Student: The target is cytokinin riboside 5'-monophosphate phosphoribohydrolase from Legionella.

Target sequence: MKTICVYLGANPGNNDSFKHAVIELAHEIVKLNLSLVYGGSSLGLMGLLATTVKARGGKAIGVITNYLIDKEKPLATLDKLYVVDSMQERKQLMQQLADFFVVVPGGLGTLEEAIDTCNAIKIGQINKKIGFINVDGFFDSLFQFINNCKACGFLAHEYFTPEINPSVKALLKSLM

Starting binder sequence: QSPSELANTPAGREVRRELQPLLDEYLAEHPETSPEERALMERIVLQYAASGDLDQSAEDTIQDIIDVAEFVARDEAQ

In silico complex, binder last:
Amino acid sequence: MKTICVYLGANPGNNDSFKHAVIELAHEIVKLNLSLVYGGSSLGLMGLLATTVKARGGKAIGVITNYLIDKEKPLATLDKLYVVDSMQERKQLMQQLADFFVVVPGGLGTLEEAIDTCNAIKIGQINKKIGFINVDGFFDSLFQFINNCKACGFLAHEYFTPEINPSVKALLKSLM
Amino acid sequence: QSPSELANTPAGREVRRELQPLLDEYLAEHPETSPEERALMERIVLQYAASGDLDQSAEDTIQDIIDVAEFVARDEAQ
Repeated sequence: MKTICVYLGANPGNNDSFKHAVIELAHEIVKLNLSLVYGGSSLGLMGLLATTVKARGGKAIGVITNYLIDKEKPLATLDKLYVVDSMQERKQLMQQLADFFVVVPGGLGTLEEAIDTCNAIKIGQINKKIGFINVDGFFDSLFQFINNCKACGFLAHEYFTPEINPSVKALLKSLM
Repeated sequence: QSPSELANTPAGREVRRELQPLLDEYLAEHPETSPEERALMERIVLQYAASGDLDQSAEDTIQDIIDVAEFVARDEAQ
């Protein structure tokens, strides 16, 4: 059984398209018999994802820091909740547990997690794939910045090829 | 503790009291809802009850439950 790590926001966003993408992702996780690893929160899109996976009989693992437990209220029905002492430990454990990574639109915390993982892959610290679910072009500007890095000589083209797709199904197909 | 055991705590029962009447009203108005959809909707209510709290209104939560069940049913009909 493979494990998917999902980076996503605790907030629901301002468009039903984000919610719909999360619903589809949760469905595909169960359909493909994947285990979920995520931040552990019961809030917003994080809660929608994990609650849906669990209700459909899937496996969900949370990784949360001590100081976020009261604020984010971990989902009580998780198969496992890892409680760690720092954000660095949280990211490390999520990266260790996962076979591959998917990024859903979110805020700066989501972006930080995604870029940290992208860099770890780029330098060879982890040998795993990452993909971005590009709901309504949400990540277009990020990928434009990455292309600028490549064009200006700060990033070698052949060493950094994260996947991006507006379709959940197509993205998961390319990562598996 | 199982989701059923957690859902039957005082906090879990309160969440069920908020959600179940709205779900029952929806199902009464939508007799075309399949047994599989109904079962999934009830299982999701159980998950929320097991958590013992809601992060949004009961109405918005029920809409999410409906959206999930309808998406799953539509995809599995293919």

Tutor: All structures and effects here are computed predictions, assessed at the binding interface, rather than measurements.

Student: What does Q47R do to the binder?

Tutor: It causes a large predicted loss. Binder Gln47, in helix 3, rests against target Thr51, Lys54, Ala55 and Thr77 and hydrogen bonds to Thr77. With arginine, the binder cannot be placed reliably. A long, positive side chain may fit poorly beside target Lys54, though there are no dependable new contacts to confirm that.

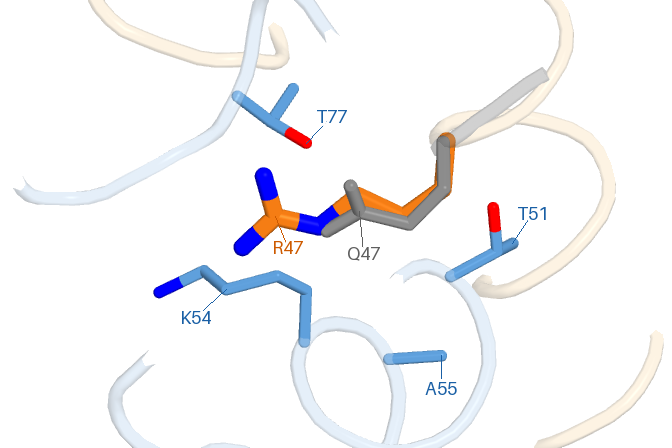
Q47R laid onto the earlier pose, with the old side chain gray, the new one orange, and target Thr51, Lys54, Ala55 and Thr77 blue. In every panel, a dashed line is a polar contact in that particular model; some don't hold up in repeat predictions, and the text doesn't count them.

Student: How about D55P+D64L?

Tutor: Predicted affinity is far lower than for the starting design. In a binder loop, Asp55 touches target Leu43 and hydrogen bonds to the Gly44 backbone, whereas proline just lies against target Ser42. In binder helix 4, Leu64 meets target Leu48 but gives up aspartate's salt bridge to target Lys19. Either lost polar contact could matter, and other contacts shift too, so neither edit can be singled out.

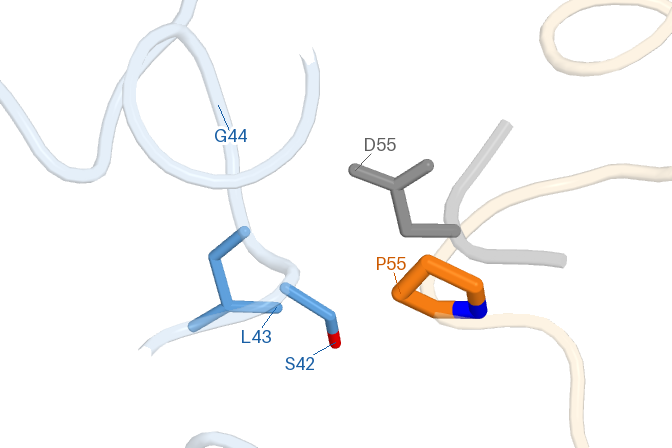
D55P with target Ser42, Leu43 and Gly44.

Student: What happens with D53E?

Tutor: The predicted effect is neutral. Binder loop residue Asp53 forms a salt bridge with target Lys73. Glutamate, one methylene longer, keeps the bridge and adds some packing against that lysine. Either acid seems to serve, and the starting design remains the best so far.

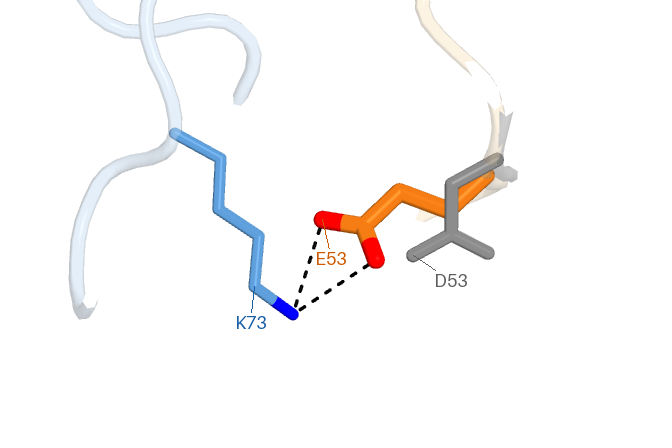
D53E beside target Lys73.

Student: And D75Y?

Tutor: That mutant shows a predicted loss. Binder Asp75, in helix 4, hydrogen bonds to target His27 and forms salt bridges with target Lys31 and Lys169, although it sits near the negative target Glu28. Tyrosine lies against His27 and Lys169 and hydrogen bonds to Glu28 and Lys169. Relieving the repulsion apparently does not repay the lost salt bridges.

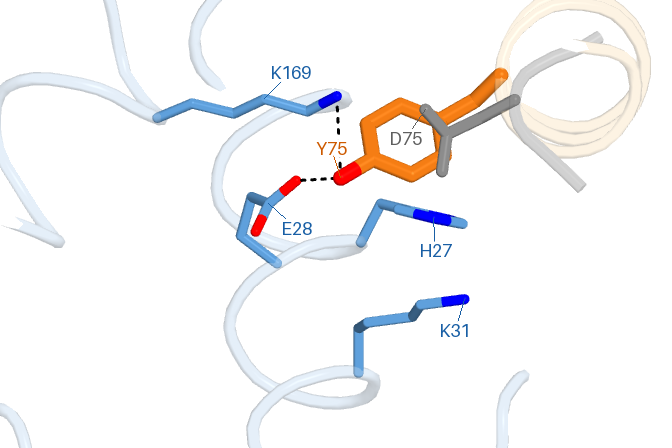
D75Y among target His27, Glu28, Lys31 and Lys169.

Student: What about F71Y+D75E?

Tutor: Together they give a predicted gain, and this becomes the best design so far. Binder Tyr71, in helix 4, covers target Ile23, Glu24 and His27 just as phenylalanine does. Binder Glu75 keeps the salt bridge to target Lys169, but loses the Lys31 bridge and the His27 hydrogen bond. Meanwhile, target Lys19 gains a salt bridge from binder Asp67 and loses packing from binder Asp64. These mixed changes offer no clear explanation, and the credit belongs to the pair of edits.

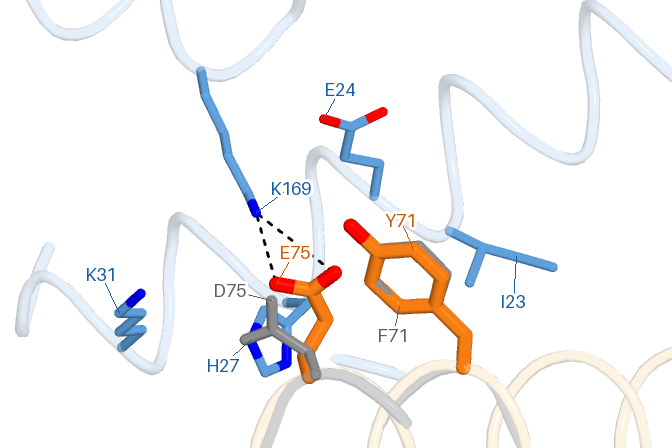
F71Y+D75E with target Ile23, Glu24, His27, Lys31 and Lys169.

Student: With both carried forward, what does E75F do?

Tutor: Its predicted effect is strongly negative. Phenylalanine touches target Glu24, His27 and Lys169, but cannot replace glutamate's salt bridge to Lys169. A nonpolar ring is probably a poor partner for this charged patch, even when it makes contact.

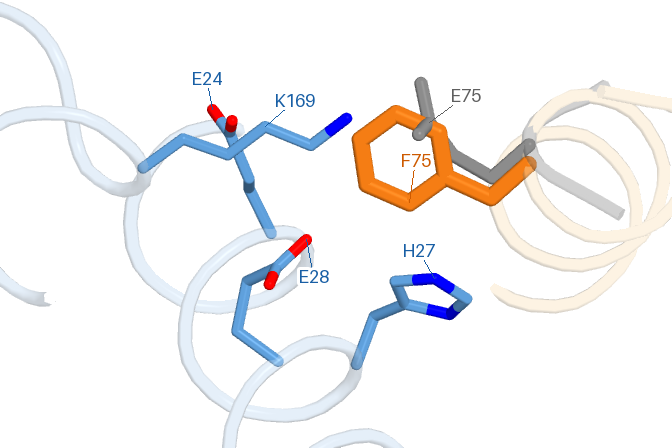
E75F with target Glu24, His27, Glu28 and Lys169.

Student: How does L6I+V68E fare?

Tutor: There is a large predicted loss. Before the edits, binder Leu6 in helix 1 contacts target Ala76, and binder Val68 in helix 4 sits against target Ile23 and Thr52. Afterward, no trustworthy bound arrangement emerges. Putting a charge against nonpolar Ile23 is a plausible cause, but this mutant does not separate the two edits.

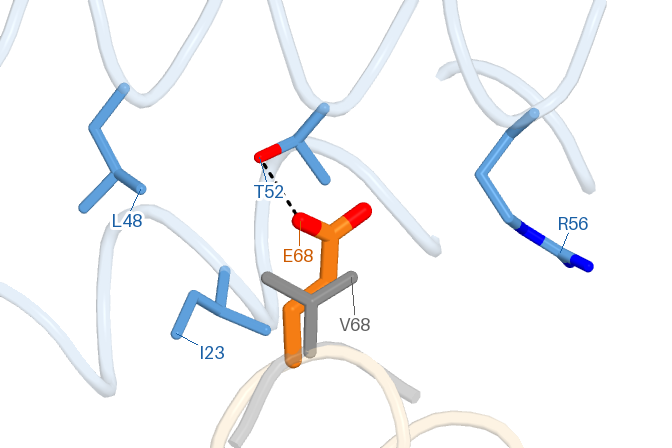
V68E near target Ile23, Leu48, Thr52 and Arg56.

Student: What is the effect of E75T?

Tutor: Predicted affinity is lower. Threonine hydrogen bonds to target His27 and removes the like charge near target Glu28, but it is short and neutral, and the salt bridge to target Lys169 disappears. Tyrosine, phenylalanine and threonine each do worse than the acid they replace, which suggests that negative charge matters at binder position 75.

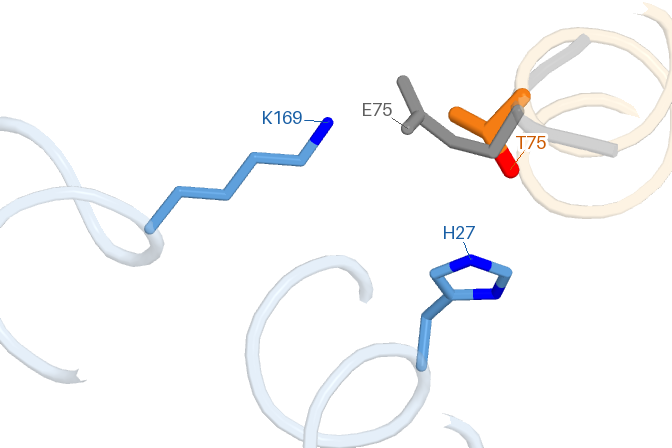
E75T with target His27 and Lys169.

Student: What does D53E do now that the binder carries F71Y+D75E?

Tutor: Predicted affinity is essentially unchanged. Glutamate again preserves the salt bridge to target Lys73 and adds packing against it. The extra length brings no evident benefit in either background, so the binder keeps Asp53.

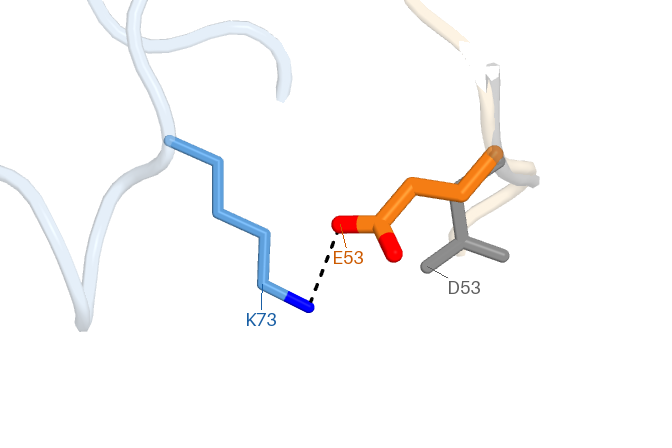
D53E and target Lys73.

Student: And L40F?

Tutor: The predicted effect is negative. Binder Leu40, in helix 3, lies against target Ala55 and Arg56. Phenylalanine reaches the same residues, while binder Val72 loses its contact with Arg56. The bulkier ring may disturb neighboring packing without finding a new partner.

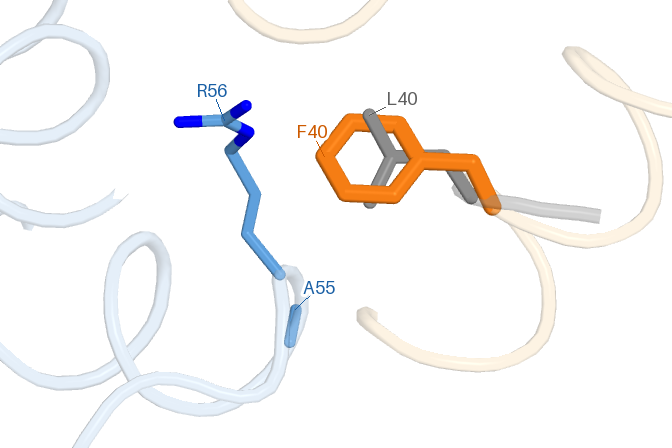
L40F beside target Ala55 and Arg56.

Student: What comes of R43D+D67P?

Tutor: A large predicted loss. Binder Arg43, in helix 3, hydrogen bonds to the backbone of target Ala55, a residue that aspartate merely touches. Binder Pro67 trades the salt bridge to target Lys19 for a glancing contact with target Ile23. Proline also lacks a backbone amide hydrogen and could distort binder helix 4. Binder Asp64 regains packing on Lys19, evidently not enough, and each edit's share of the loss is unclear.

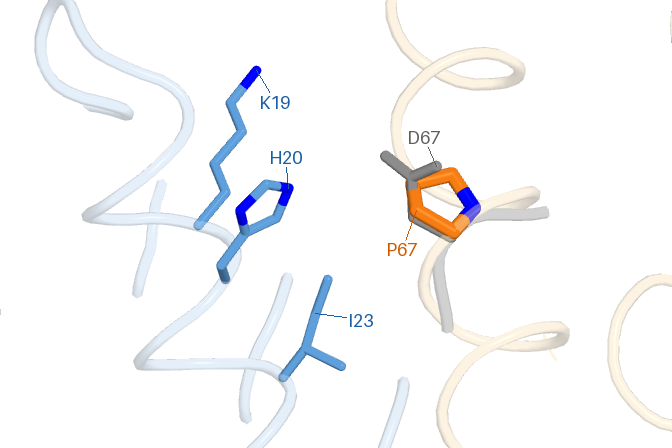
D67P near target Lys19, His20 and Ile23.

Student: How does Q47L compare with the best design so far?

Tutor: Predicted affinity is higher, so the edit is carried forward. Leucine keeps the contacts with target Thr51, Lys54, Ala55 and Thr77 while dropping the Thr77 hydrogen bond, and binder Arg43 picks up packing on Ala55. Those target residues offer methyl groups and a lysine's hydrocarbon stem. A medium-sized nonpolar side chain probably suits them better than polar glutamine or long, charged arginine.

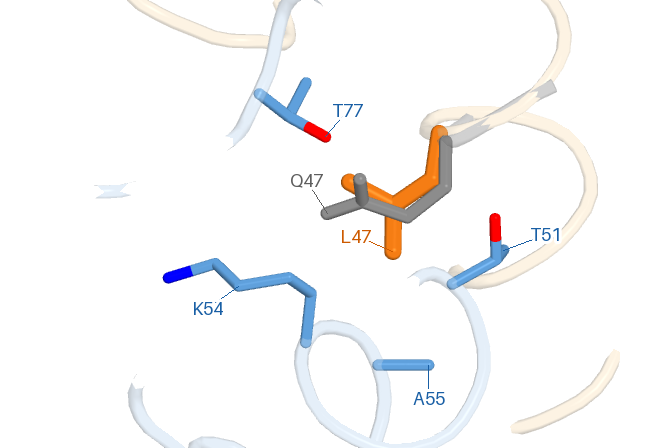
Q47L among target Thr51, Lys54, Ala55 and Thr77.

Student: What about R43M on that design?

Tutor: It brings a predicted loss. Methionine still rests on target Ala55, but its side chain cannot donate arginine's hydrogen bond to the backbone there, which may explain the result. Farther away, target Lys19 loses its salt bridge with binder Asp67 and gains packing from binder Asp64, so the cause may not be wholly local.

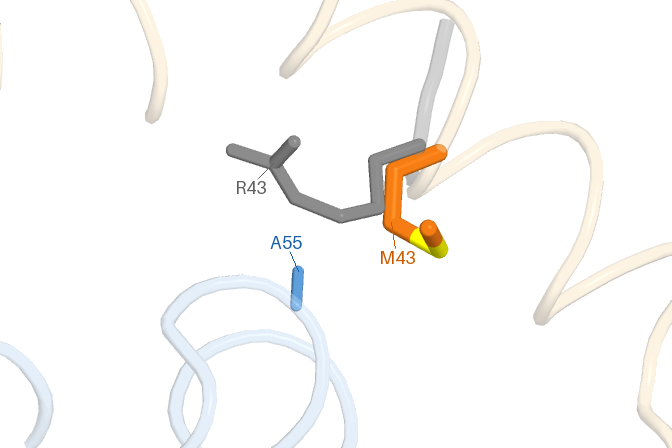
R43M next to target Ala55.

Student: And V68W?

Tutor: Predicted affinity is much lower. Binder Val68 fits against target Ile23 and Thr52, while the tryptophan mutant has no reliable placement on the target. The likely reading is that the space between the helices accommodates valine but has no room for an indole ring.

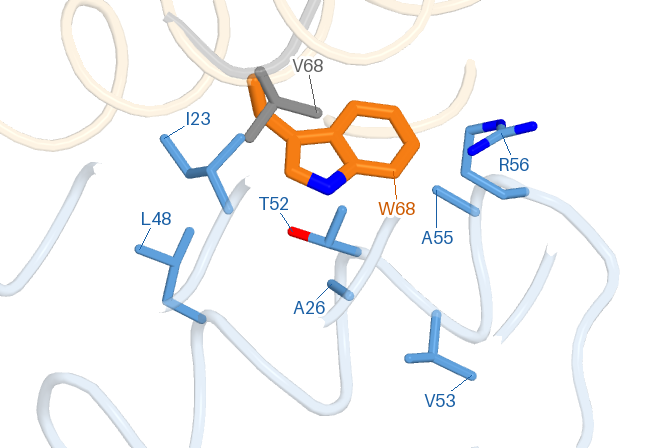
V68W laid onto the earlier pose, with target Ile23, Ala26, Leu48, Thr52, Val53, Ala55 and Arg56.

Student: What does L6A do?

Tutor: Its predicted effect is negative. In the best design so far, binder Leu6 only grazes target Ala76, and alanine makes similarly faint contact with target Ala76 and Thr77. The contacts do not explain the loss. Leucine might help hold the binder's own helices together, but that is conjecture.

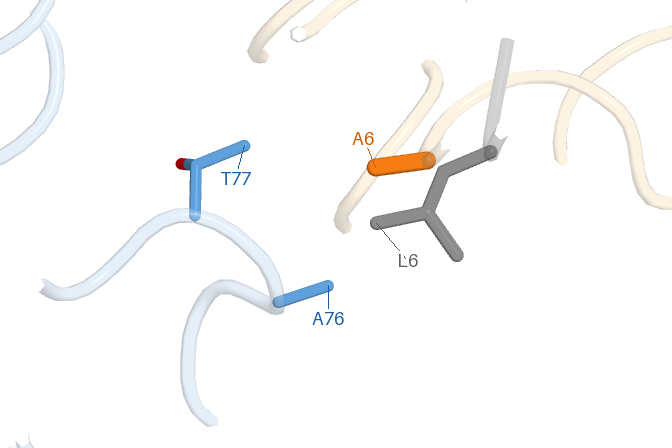
L6A near target Ala76 and Thr77.

Student: How does S51Q fare?

Tutor: It yields a predicted gain and is kept. Binder Ser51, in helix 3, scarcely reaches target Leu75 and Ala76. Glutamine lies against target Ser42 and Leu75, and hydrogen bonds to Ser42 and to the backbone of target Pro74 and Ala76. Its greater reach, with an amide that both donates and accepts hydrogen bonds, appears to let it link these target loops.

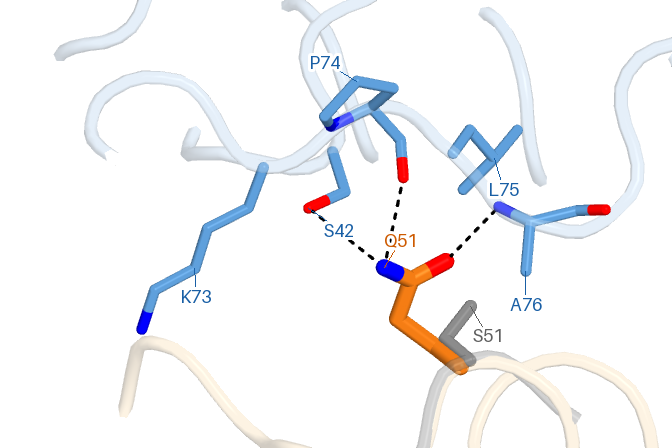
S51Q with target Ser42, Lys73, Pro74, Leu75 and Ala76.

Student: Which design is best overall?

Tutor: The one carrying Q47L+S51Q+F71Y+D75E. Its predicted affinity is far higher than the starting design's, and its interface is modelled with confidence.

Its sequence is: QSPSELANTPAGREVRRELQPLLDEYLAEHPETSPEERALMERIVLLYAAQGDLDQSAEDTIQDIIDVAEYVAREEAQ

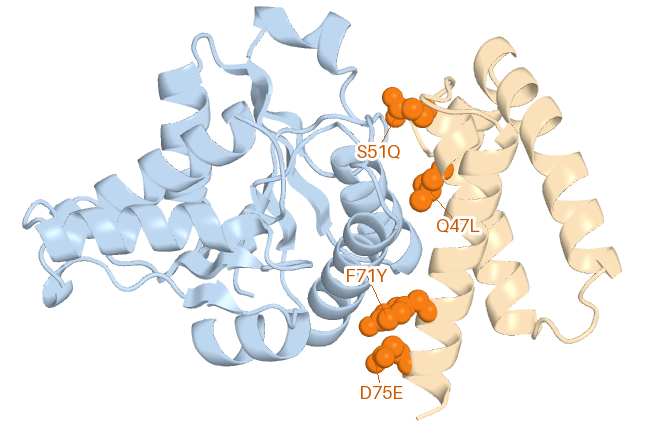
The whole final complex, with the target pale blue, the binder pale orange, and the side chains changed by Q47L+S51Q+F71Y+D75E as orange spheres.

Student: So what does this target want from a binder?

Tutor: The predictions favor modestly sized nonpolar side chains against the target's helices: binder Leu40, Ile44 and Leu47 around target Ala55, and binder Val68 against target Ile23 and Thr52. Aromatic rings fit at binder Tyr48, on target Thr51, and binder Tyr71, over target Ile23, Glu24 and His27.

Around that core, they favor polar side chains that reach the target's backbone, notably binder Gln51 and Arg43, and possibly Asp55. They also favor acids facing the target's positive residues, most clearly at binder position 75, opposite target Lys169. Either acid serves at binder position 53, opposite target Lys73. Binder Asp64 and Asp67 pair with target Lys19, and binder Glu76 with target Arg56, though no mutant isolates their contributions.

In the binder, the predictions argue against extra bulk at positions 40 and 68, arginine at 47, methionine at 43, uncharged residues at 75 and alanine at 6. Proline at 55 or 67 and a charge at 68 also look risky, although each appears only alongside another edit.